Biochemist: The target is a PH domain-containing protein from Pseudonocardiaceae: MRPDLEQRLAVIPRRLRARHGDDARRLDLMLAPDERVRAVTAGPLLGQGNALVVVTDRRILGAGPGWTTSVPYGQLSGVVADRRLVLLSTVTIHAAGRVWALRSPRQAADEFVAAVRQAAGLASPV

The starting minibinder is: MSEEEELLELALEYAKETDDEEAEEFEEALRNDGDYKDLFYFALFILDDNDDVPDDVFDHIFDIIEEL

In silico complex, binder last:
């Protein structure tokens, strides 16, 4: 497993991270050699179950039971975090006419959204 | 009381052993009729560091989230 992904996964609590071990391996296989991981978070994805979601310098990657997805920043129309409770946020991702809603701890959600906005700005002077 | 409610109460008791501040936030969310999926997810996050929590309790909470 590449070091930048492994380092970022460490922010996910140990047992929860272990339940996403297969998801992490599948996303590791999708990463290009020069692609860099910027943030990760994990949580329930509406309609899809527990998911691992990764922000890179090029795209948002996601994985869960029996699926993976890739959202290049060119397809992204919006990303926001809305506070649900003191500890919880929903990260909403608008891409390619679809909406993805991920539950996440509030701090991880804020860091995820900040990482997406920073990376999308760096990746998209078009 | 349902299995879900019993499991949430068990998670709250473990959260009190783990961190008083997080346990208070968990309890407040439970009393404010928080979404069970959200509550179970936060339980996973809080309890992950508590070695006294059996793996089968943790796994049961994780699996319930898949069903909600």
């Amino acid at each position: 497993m590449r070091p930048d992904l492994e380092q970022r996964l460490a922010v996910i609590p140990r047992r929860l991270r272990a339940r996403h071990g297969d998801d992490a391996r599948r996303l590791d296989l999708m990463l290009a050699p020069d692609e860099r991981v910027r943030a990760v978070t994990a949580g329930p994805l509406l309609g899809q179950g527990n998911a691992l979601v990764v922000v890179t310098d090029r795209r948002i990657l996601g994985a869960g039971p029996g699926w993976t997805t890739s959202v290049p920043y060119g397809q992204l129309s919006g990303v926001v975090a809305d506070r649900r409770l003191v500890l919880l946020s929903t990260v909403t991702i608008h891409a390619a006419g679809r909406v993805w809603a991920l539950r996440s701890p509030r701090q991880a959600a804020d860091e995820f959204v900040a990482a997406v906005r920073q990376a999308a700005g760096l990746a998209s002077p078009v | 009381m349902s299995e879900e409610e019993e499991l949430l109460e068990l998670a709250l008791e473990y959260a009190k052993e783990t961190d008083d501040e997080e346990a208070e936030e968990f309890e407040e969310a439970l009393r404010n009729d928080g979404d069970y999926k959200d509550l179970f997810y936060f339980a996973l996050f809080i309890l992950d560091d508590n070695d006294d929590v059996p793996d089968d309790v943790f796994d049961h909470i994780f699996d319930i989230i898949e069903e909600l």

Structural biologist: All structures and outcomes here are computed predictions about the interface, not measurements.

Biochemist: Can Y36->G + K37->S, in the binder's third helix, be regarded as beneficial?

Structural biologist: Neither original residue has reliable contacts, since the starting binder cannot be placed confidently. The change is predicted to be inconsequential. Placement stays uncertain, and the original stands.

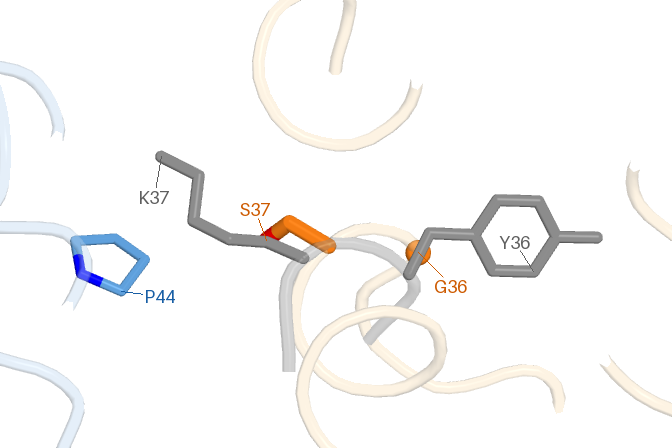
Y36->G + K37->S near target P44, with old side chains gray, new ones orange and target residues blue. Each close-up shows one of several predicted models, with close polar atoms joined by dashes; the text follows the consensus of the predictions, so the two can differ.

Biochemist: Is binding gained or reduced with I65->T + L68->F, at the binder's C-terminal end?

Structural biologist: These also start without dependable contacts. Predicted binding is gained, making this the best design so far. The binder now settles into place: T65 hydrogen-bonds to target N50, and F68 grazes target G47. The new hydroxyl may help anchor it, but neither mutation is tested alone.

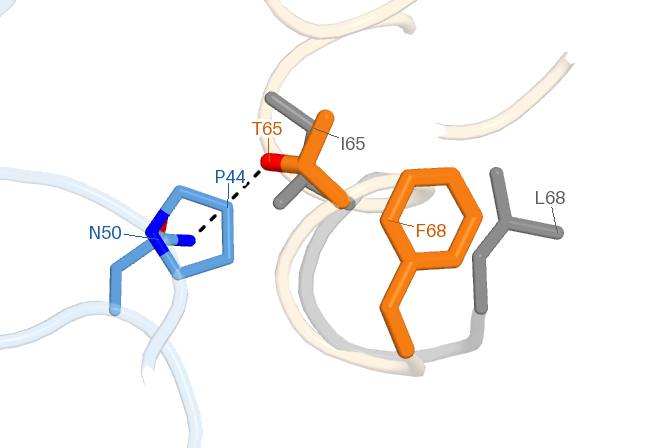
I65->T + L68->F beside target P44 and N50.

Biochemist: Does D48->E + E66->L strengthen binding?

Structural biologist: Binder D48, in helix three, hydrogen-bonds to the target backbone from R14 to L16; E66, in helix four, bonds to target N50. No, predicted binding weakens, and placement becomes uncertain. Lengthening one acid and removing the other may disrupt both anchors.

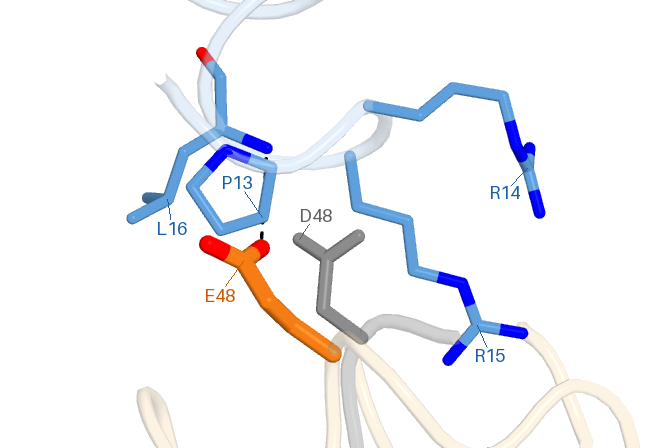
D48->E beside target P13, R14, R15 and L16.

Biochemist: Does the Y41->L + D49->A variant hold on more tightly?

Structural biologist: In helix three, Y41 bonds to the target's A42 backbone and lies against its G43, P44, L88 and R103; D49 only brushes target R14. Seemingly not; the modelled grip loosens, leaving no clear docking. I suspect the loss of tyrosine's ring and hydroxyl.

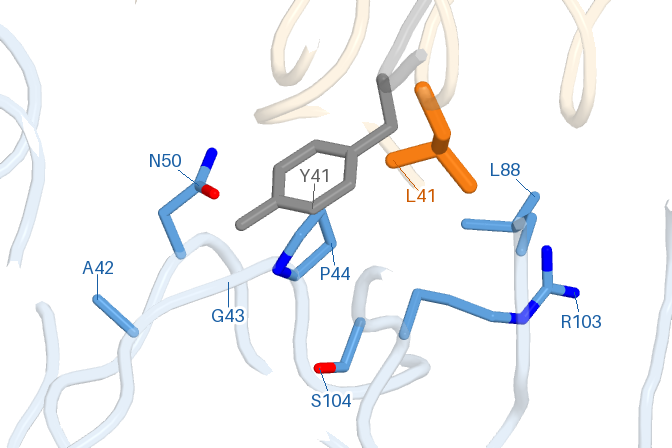
Y41->L among target A42, G43, P44, L88 and R103.

Biochemist: Is D35->I + E66->L likely to hurt the interaction?

Structural biologist: Loop residue D35 forms salt bridges with target R84 and R103, while E66 holds target N50. Yes, the prediction worsens, with no settled position. Neither hydrophobic replacement can make those polar bonds, which may explain it.

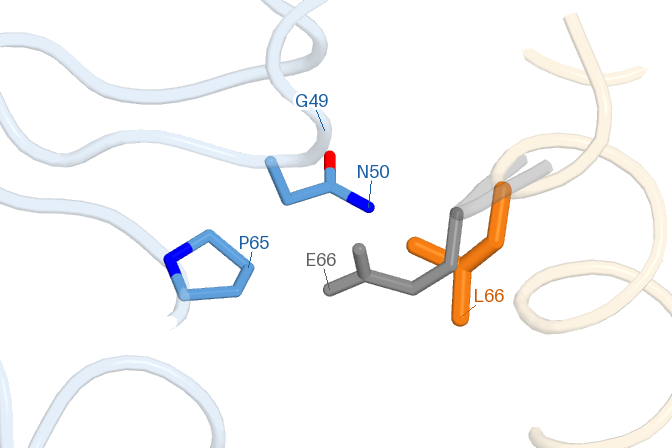
E66->L beside target G49 and N50.

Biochemist: Gain, loss or no change from V53->N + T65->Y?

Structural biologist: Loop residue V53 bonds through its backbone to target R15, and T65 bonds to target N50. A large predicted loss. The docking becomes unreliable; tyrosine may be too bulky here, or asparagine may reshape the loop.

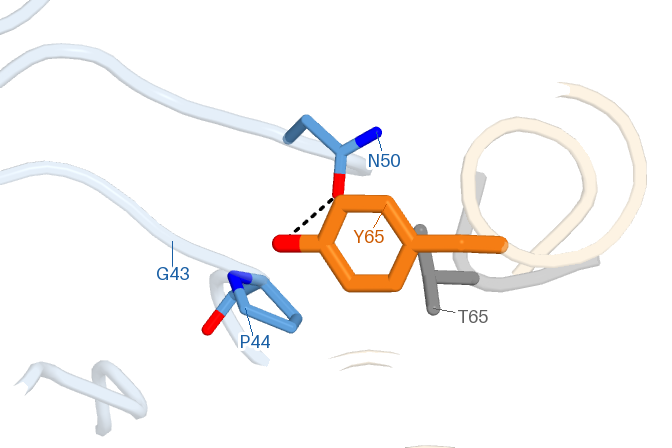
T65->Y near target G43, P44 and N50.

Biochemist: Can Y41->F + L44->V be considered beneficial?

Structural biologist: Y41 makes that bond to target A42, and L44, a turn along, rests on target L16. No, it is predicted to be detrimental, and the placement is lost. Phenylalanine lacks the hydroxyl and valine has less reach; either could matter.

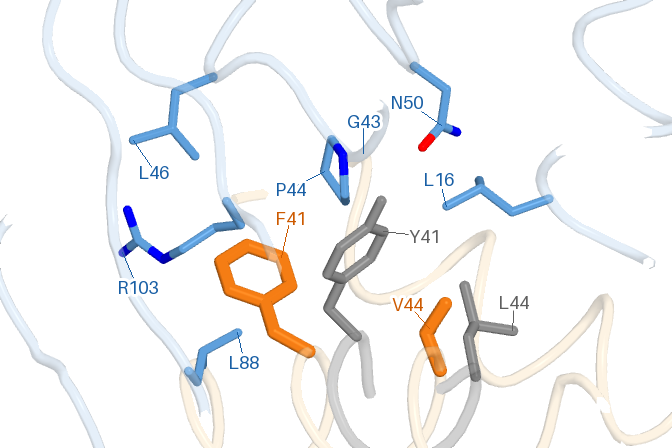
Y41->F + L44->V with target L16, G43, P44, L88 and R103.

Biochemist: Does F42->Y + E66->S gain or reduce binding?

Structural biologist: F42, in helix three, sits against target L85 and L87; E66 bonds to target N50's side chain and backbone. Predicted binding is gained, so both carry forward. Y42 keeps the leucine contacts and S66 still bonds to N50, while binder D35 loses its bridge to target R84. The contacts don't explain the gain.

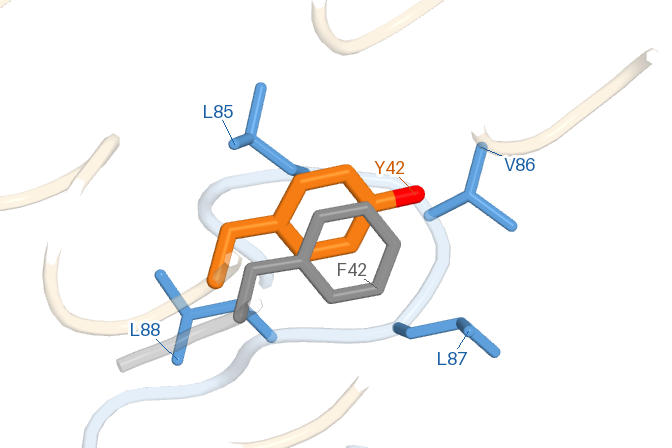
F42->Y beside target L85, V86, L87 and L88.

Biochemist: Does E25->N + D48->E strengthen the interaction?

Structural biologist: E25, in helix two, touches target L85 and bonds to the V86 backbone; D48 holds the target's R14 to L16 backbone. No, it is computed to weaken. Both replacements retain some packing but lose those hydrogen bonds, suggesting that side-chain length matters as well as charge.

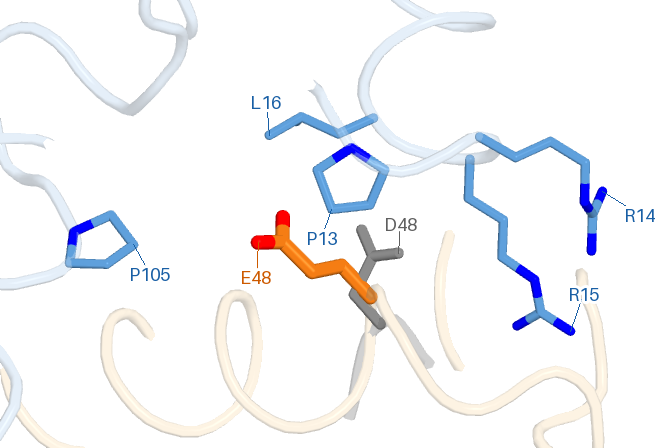
D48->E with target P13, R14, R15, L16 and P105.

Biochemist: Does the E25->V + F62->S variant grip more tightly?

Structural biologist: E25 bonds to target V86, and F62, in helix four, covers target L16, R19 and N50. Seemingly not; the predicted grip loosens greatly. No trustworthy arrangement remains, plausibly because a hydrogen bond and a broad aromatic surface vanish together.

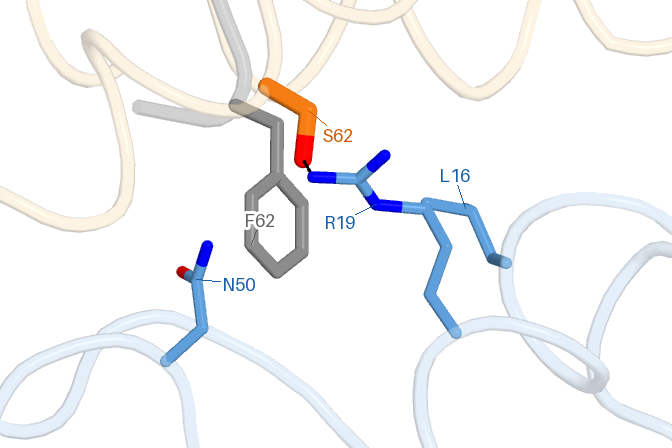
F62->S beside target L16, R19 and N50.

Biochemist: Would D63->A + S66->D hurt the interaction?

Structural biologist: In helix four, D63 pairs with target R19 and S66 bonds to target N50. No, predicted binding stays about the same, and neither is kept. A63 loses the salt bridge while D66 adds a bond to N50's backbone, so the effects may cancel.

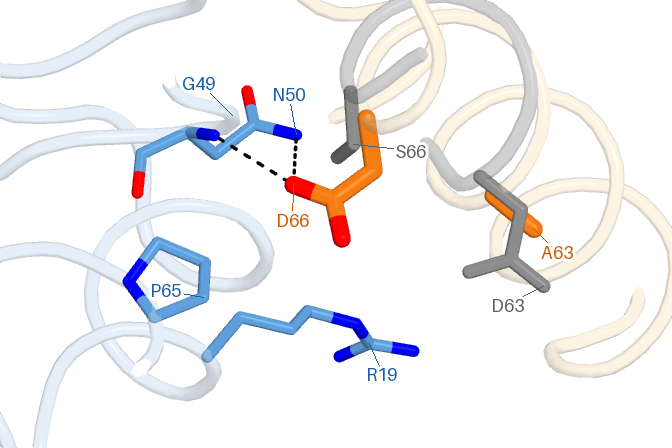
D63->A + S66->D with target R19, G49 and N50.

Biochemist: Gain, loss or no change from L44->H + F62->H?

Structural biologist: Binder L44 now touches target P44, and F62 lies across target L16, R19 and N50. A large computed loss, with no dependable docking. Histidine is probably too polar for one or both sites.

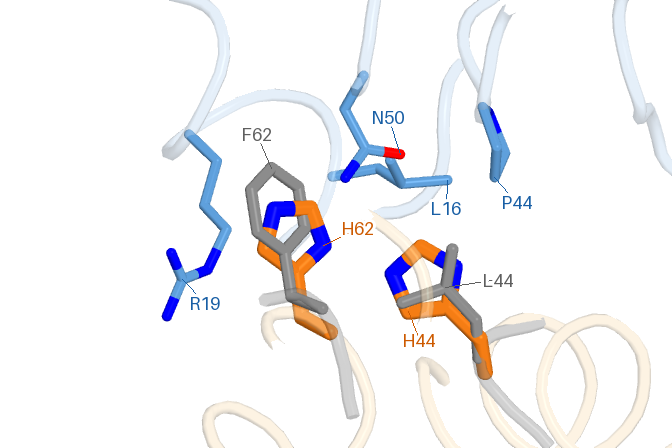
L44->H + F62->H among target L16, R19, P44 and N50.

Biochemist: Can F58->Y be regarded as beneficial?

Structural biologist: F58, in helix four, leans on target R15. Yes, it is predicted to help, giving the best design so far. Y58 keeps that contact and bonds to the target's L16 backbone. The hydroxyl plausibly outweighs losses elsewhere, including the bonds from binder T65 and S66 to target N50.

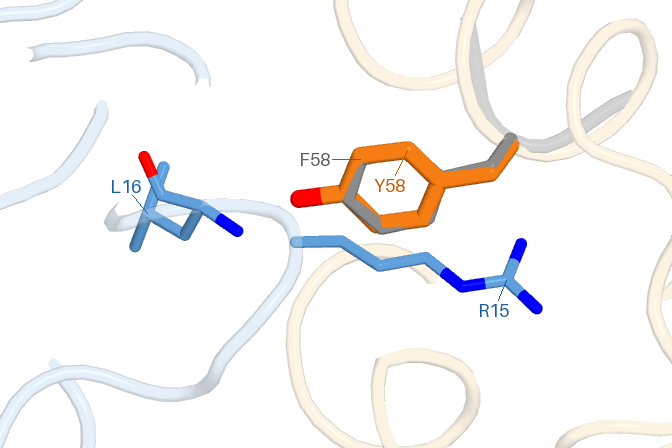
F58->Y beside target R15 and L16.

Biochemist: Is binding gained or reduced with F45->L + Y58->F?

Structural biologist: F45, in helix three, contacts target L16, L88 and R103 through P105; Y58 has that new backbone bond. Predicted binding is gained, and both are kept. L45 nestles against target L87, L88 and P105, F58 meets target R15, L16 and R19, and binder D35 and D38 gain bridges to target R103. With F58 restored, only L45 separates this from the lower-ranked design before F58->Y, so leucine earns the credit, perhaps by letting the helix seat better.

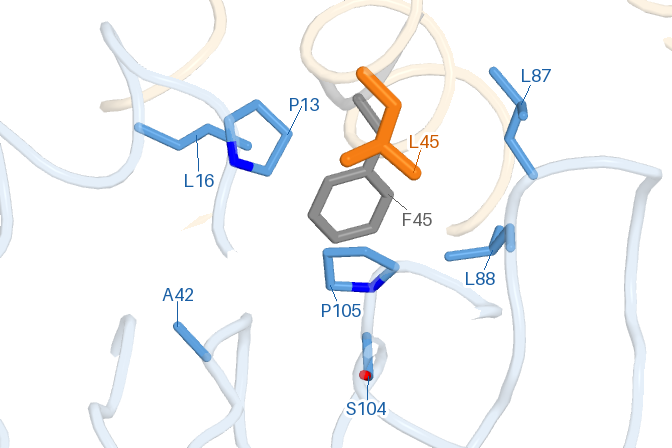
F45->L among target L16, L87, L88, S104 and P105.

Biochemist: Does K37->V + V53->A strengthen binding?

Structural biologist: K37 lies along target R103, and V53's backbone bonds to target R15. No, modelled binding weakens. Both contacts survive, but binder Y42 loses a bond to the target's L87 backbone, so the harm may be indirect.

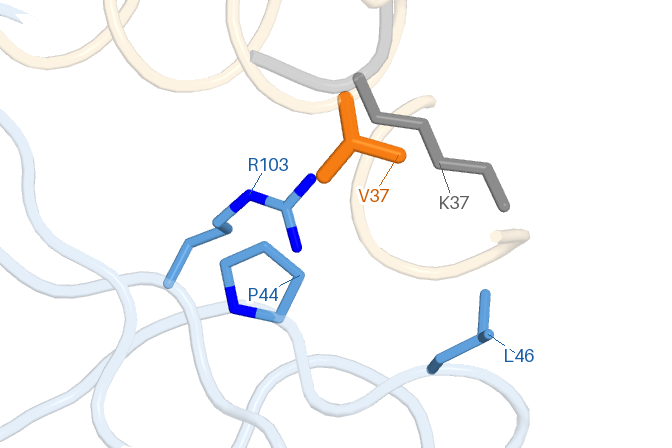
K37->V near target P44, L46 and R103.

Biochemist: Does the K37->A + D38->G variant hold on more tightly?

Structural biologist: K37 rests on target R103; D38 bridges target R84 and R103 and touches L88. Seemingly not; its predicted grip loosens. The replacements make only glancing contact. Losing the charge pairs is a likely cause, and glycine may also destabilize the helix.

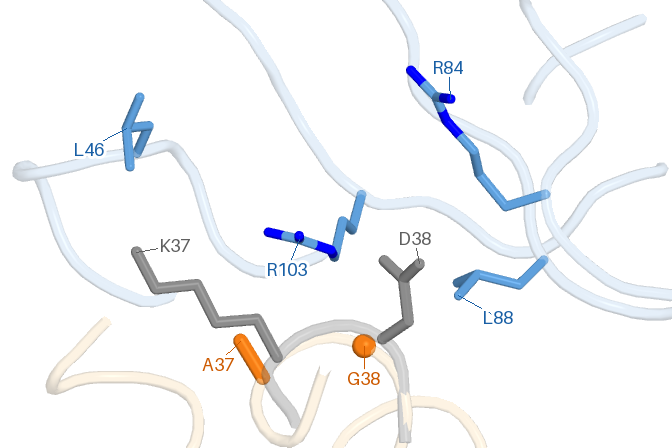
K37->A + D38->G with target L46, R84, L88 and R103.

Biochemist: Is L44->M likely to hurt?

Structural biologist: Binder L44 sits against target L16. Yes, it is expected to hurt. Methionine touches the same residue, so the contacts offer no explanation; leucine's branched shape may simply fit better.

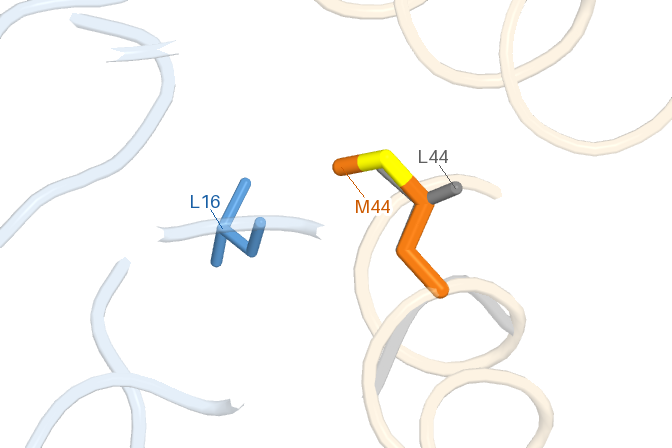
L44->M beside target L16.

Biochemist: Gain, loss or no change from L44->F + I46->A?

Structural biologist: L44 meets target L16, while I46, also in helix three, just skims target L87. A large predicted loss. F44 spreads over target R15, L16 and R19, A46 loses contact, and binder F58 comes off L16. The added ring may crowd out its neighbor, though alanine could contribute.

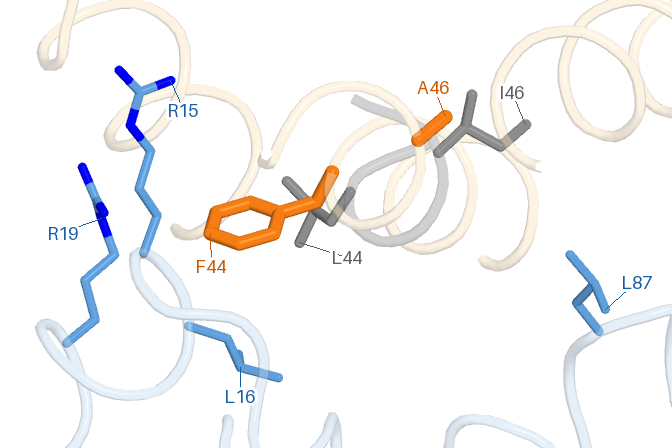
L44->F + I46->A with target R15, L16, R19 and L87.

Biochemist: Which design is best overall?

Structural biologist: The one carrying F42->Y + F45->L + I65->T + E66->S + L68->F, confidently placed and predicted to bind far better than the start: MSEEEELLELALEYAKETDDEEAEEFEEALRNDGDYKDLFYYALLILDDNDDVPDDVFDHIFDITSEF

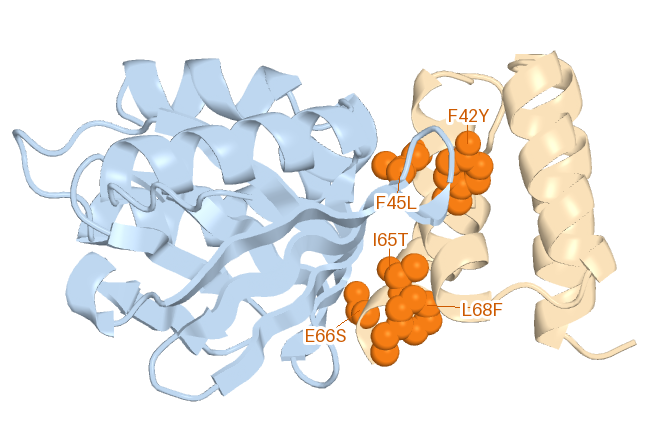
The final complex, with the target pale blue, the binder pale orange and side chains differing from the start as orange spheres.

Biochemist: What does this target want from a binder?

Structural biologist: The predictions favor a hydrophobic center edged with polar anchors. In the center, they favor leucine at binder 44 and 45, against target L16 and the L87, L88 and P105 patch respectively. Tyrosines at binder 41 and 42 combine packing with bonds to the target backbone, while aromatic rings at 58 and 62 cover target L16 and R19.

Around the edge, binder D35 and D38 pair with target R84 and R103, and D51, D55 and D59 with target R14, R15 and R19. Binder D48 and E25 reach target backbone groups, and small polar residues at 65 and 66 meet target N50.

The predictions disfavor replacing binder L44, lengthening D48, removing the rings at 41 or 62, and swapping the acids at 25, 35, 38 or 66 for nonpolar residues or glycine. Most of that evidence comes from paired mutations, so individual blame remains uncertain.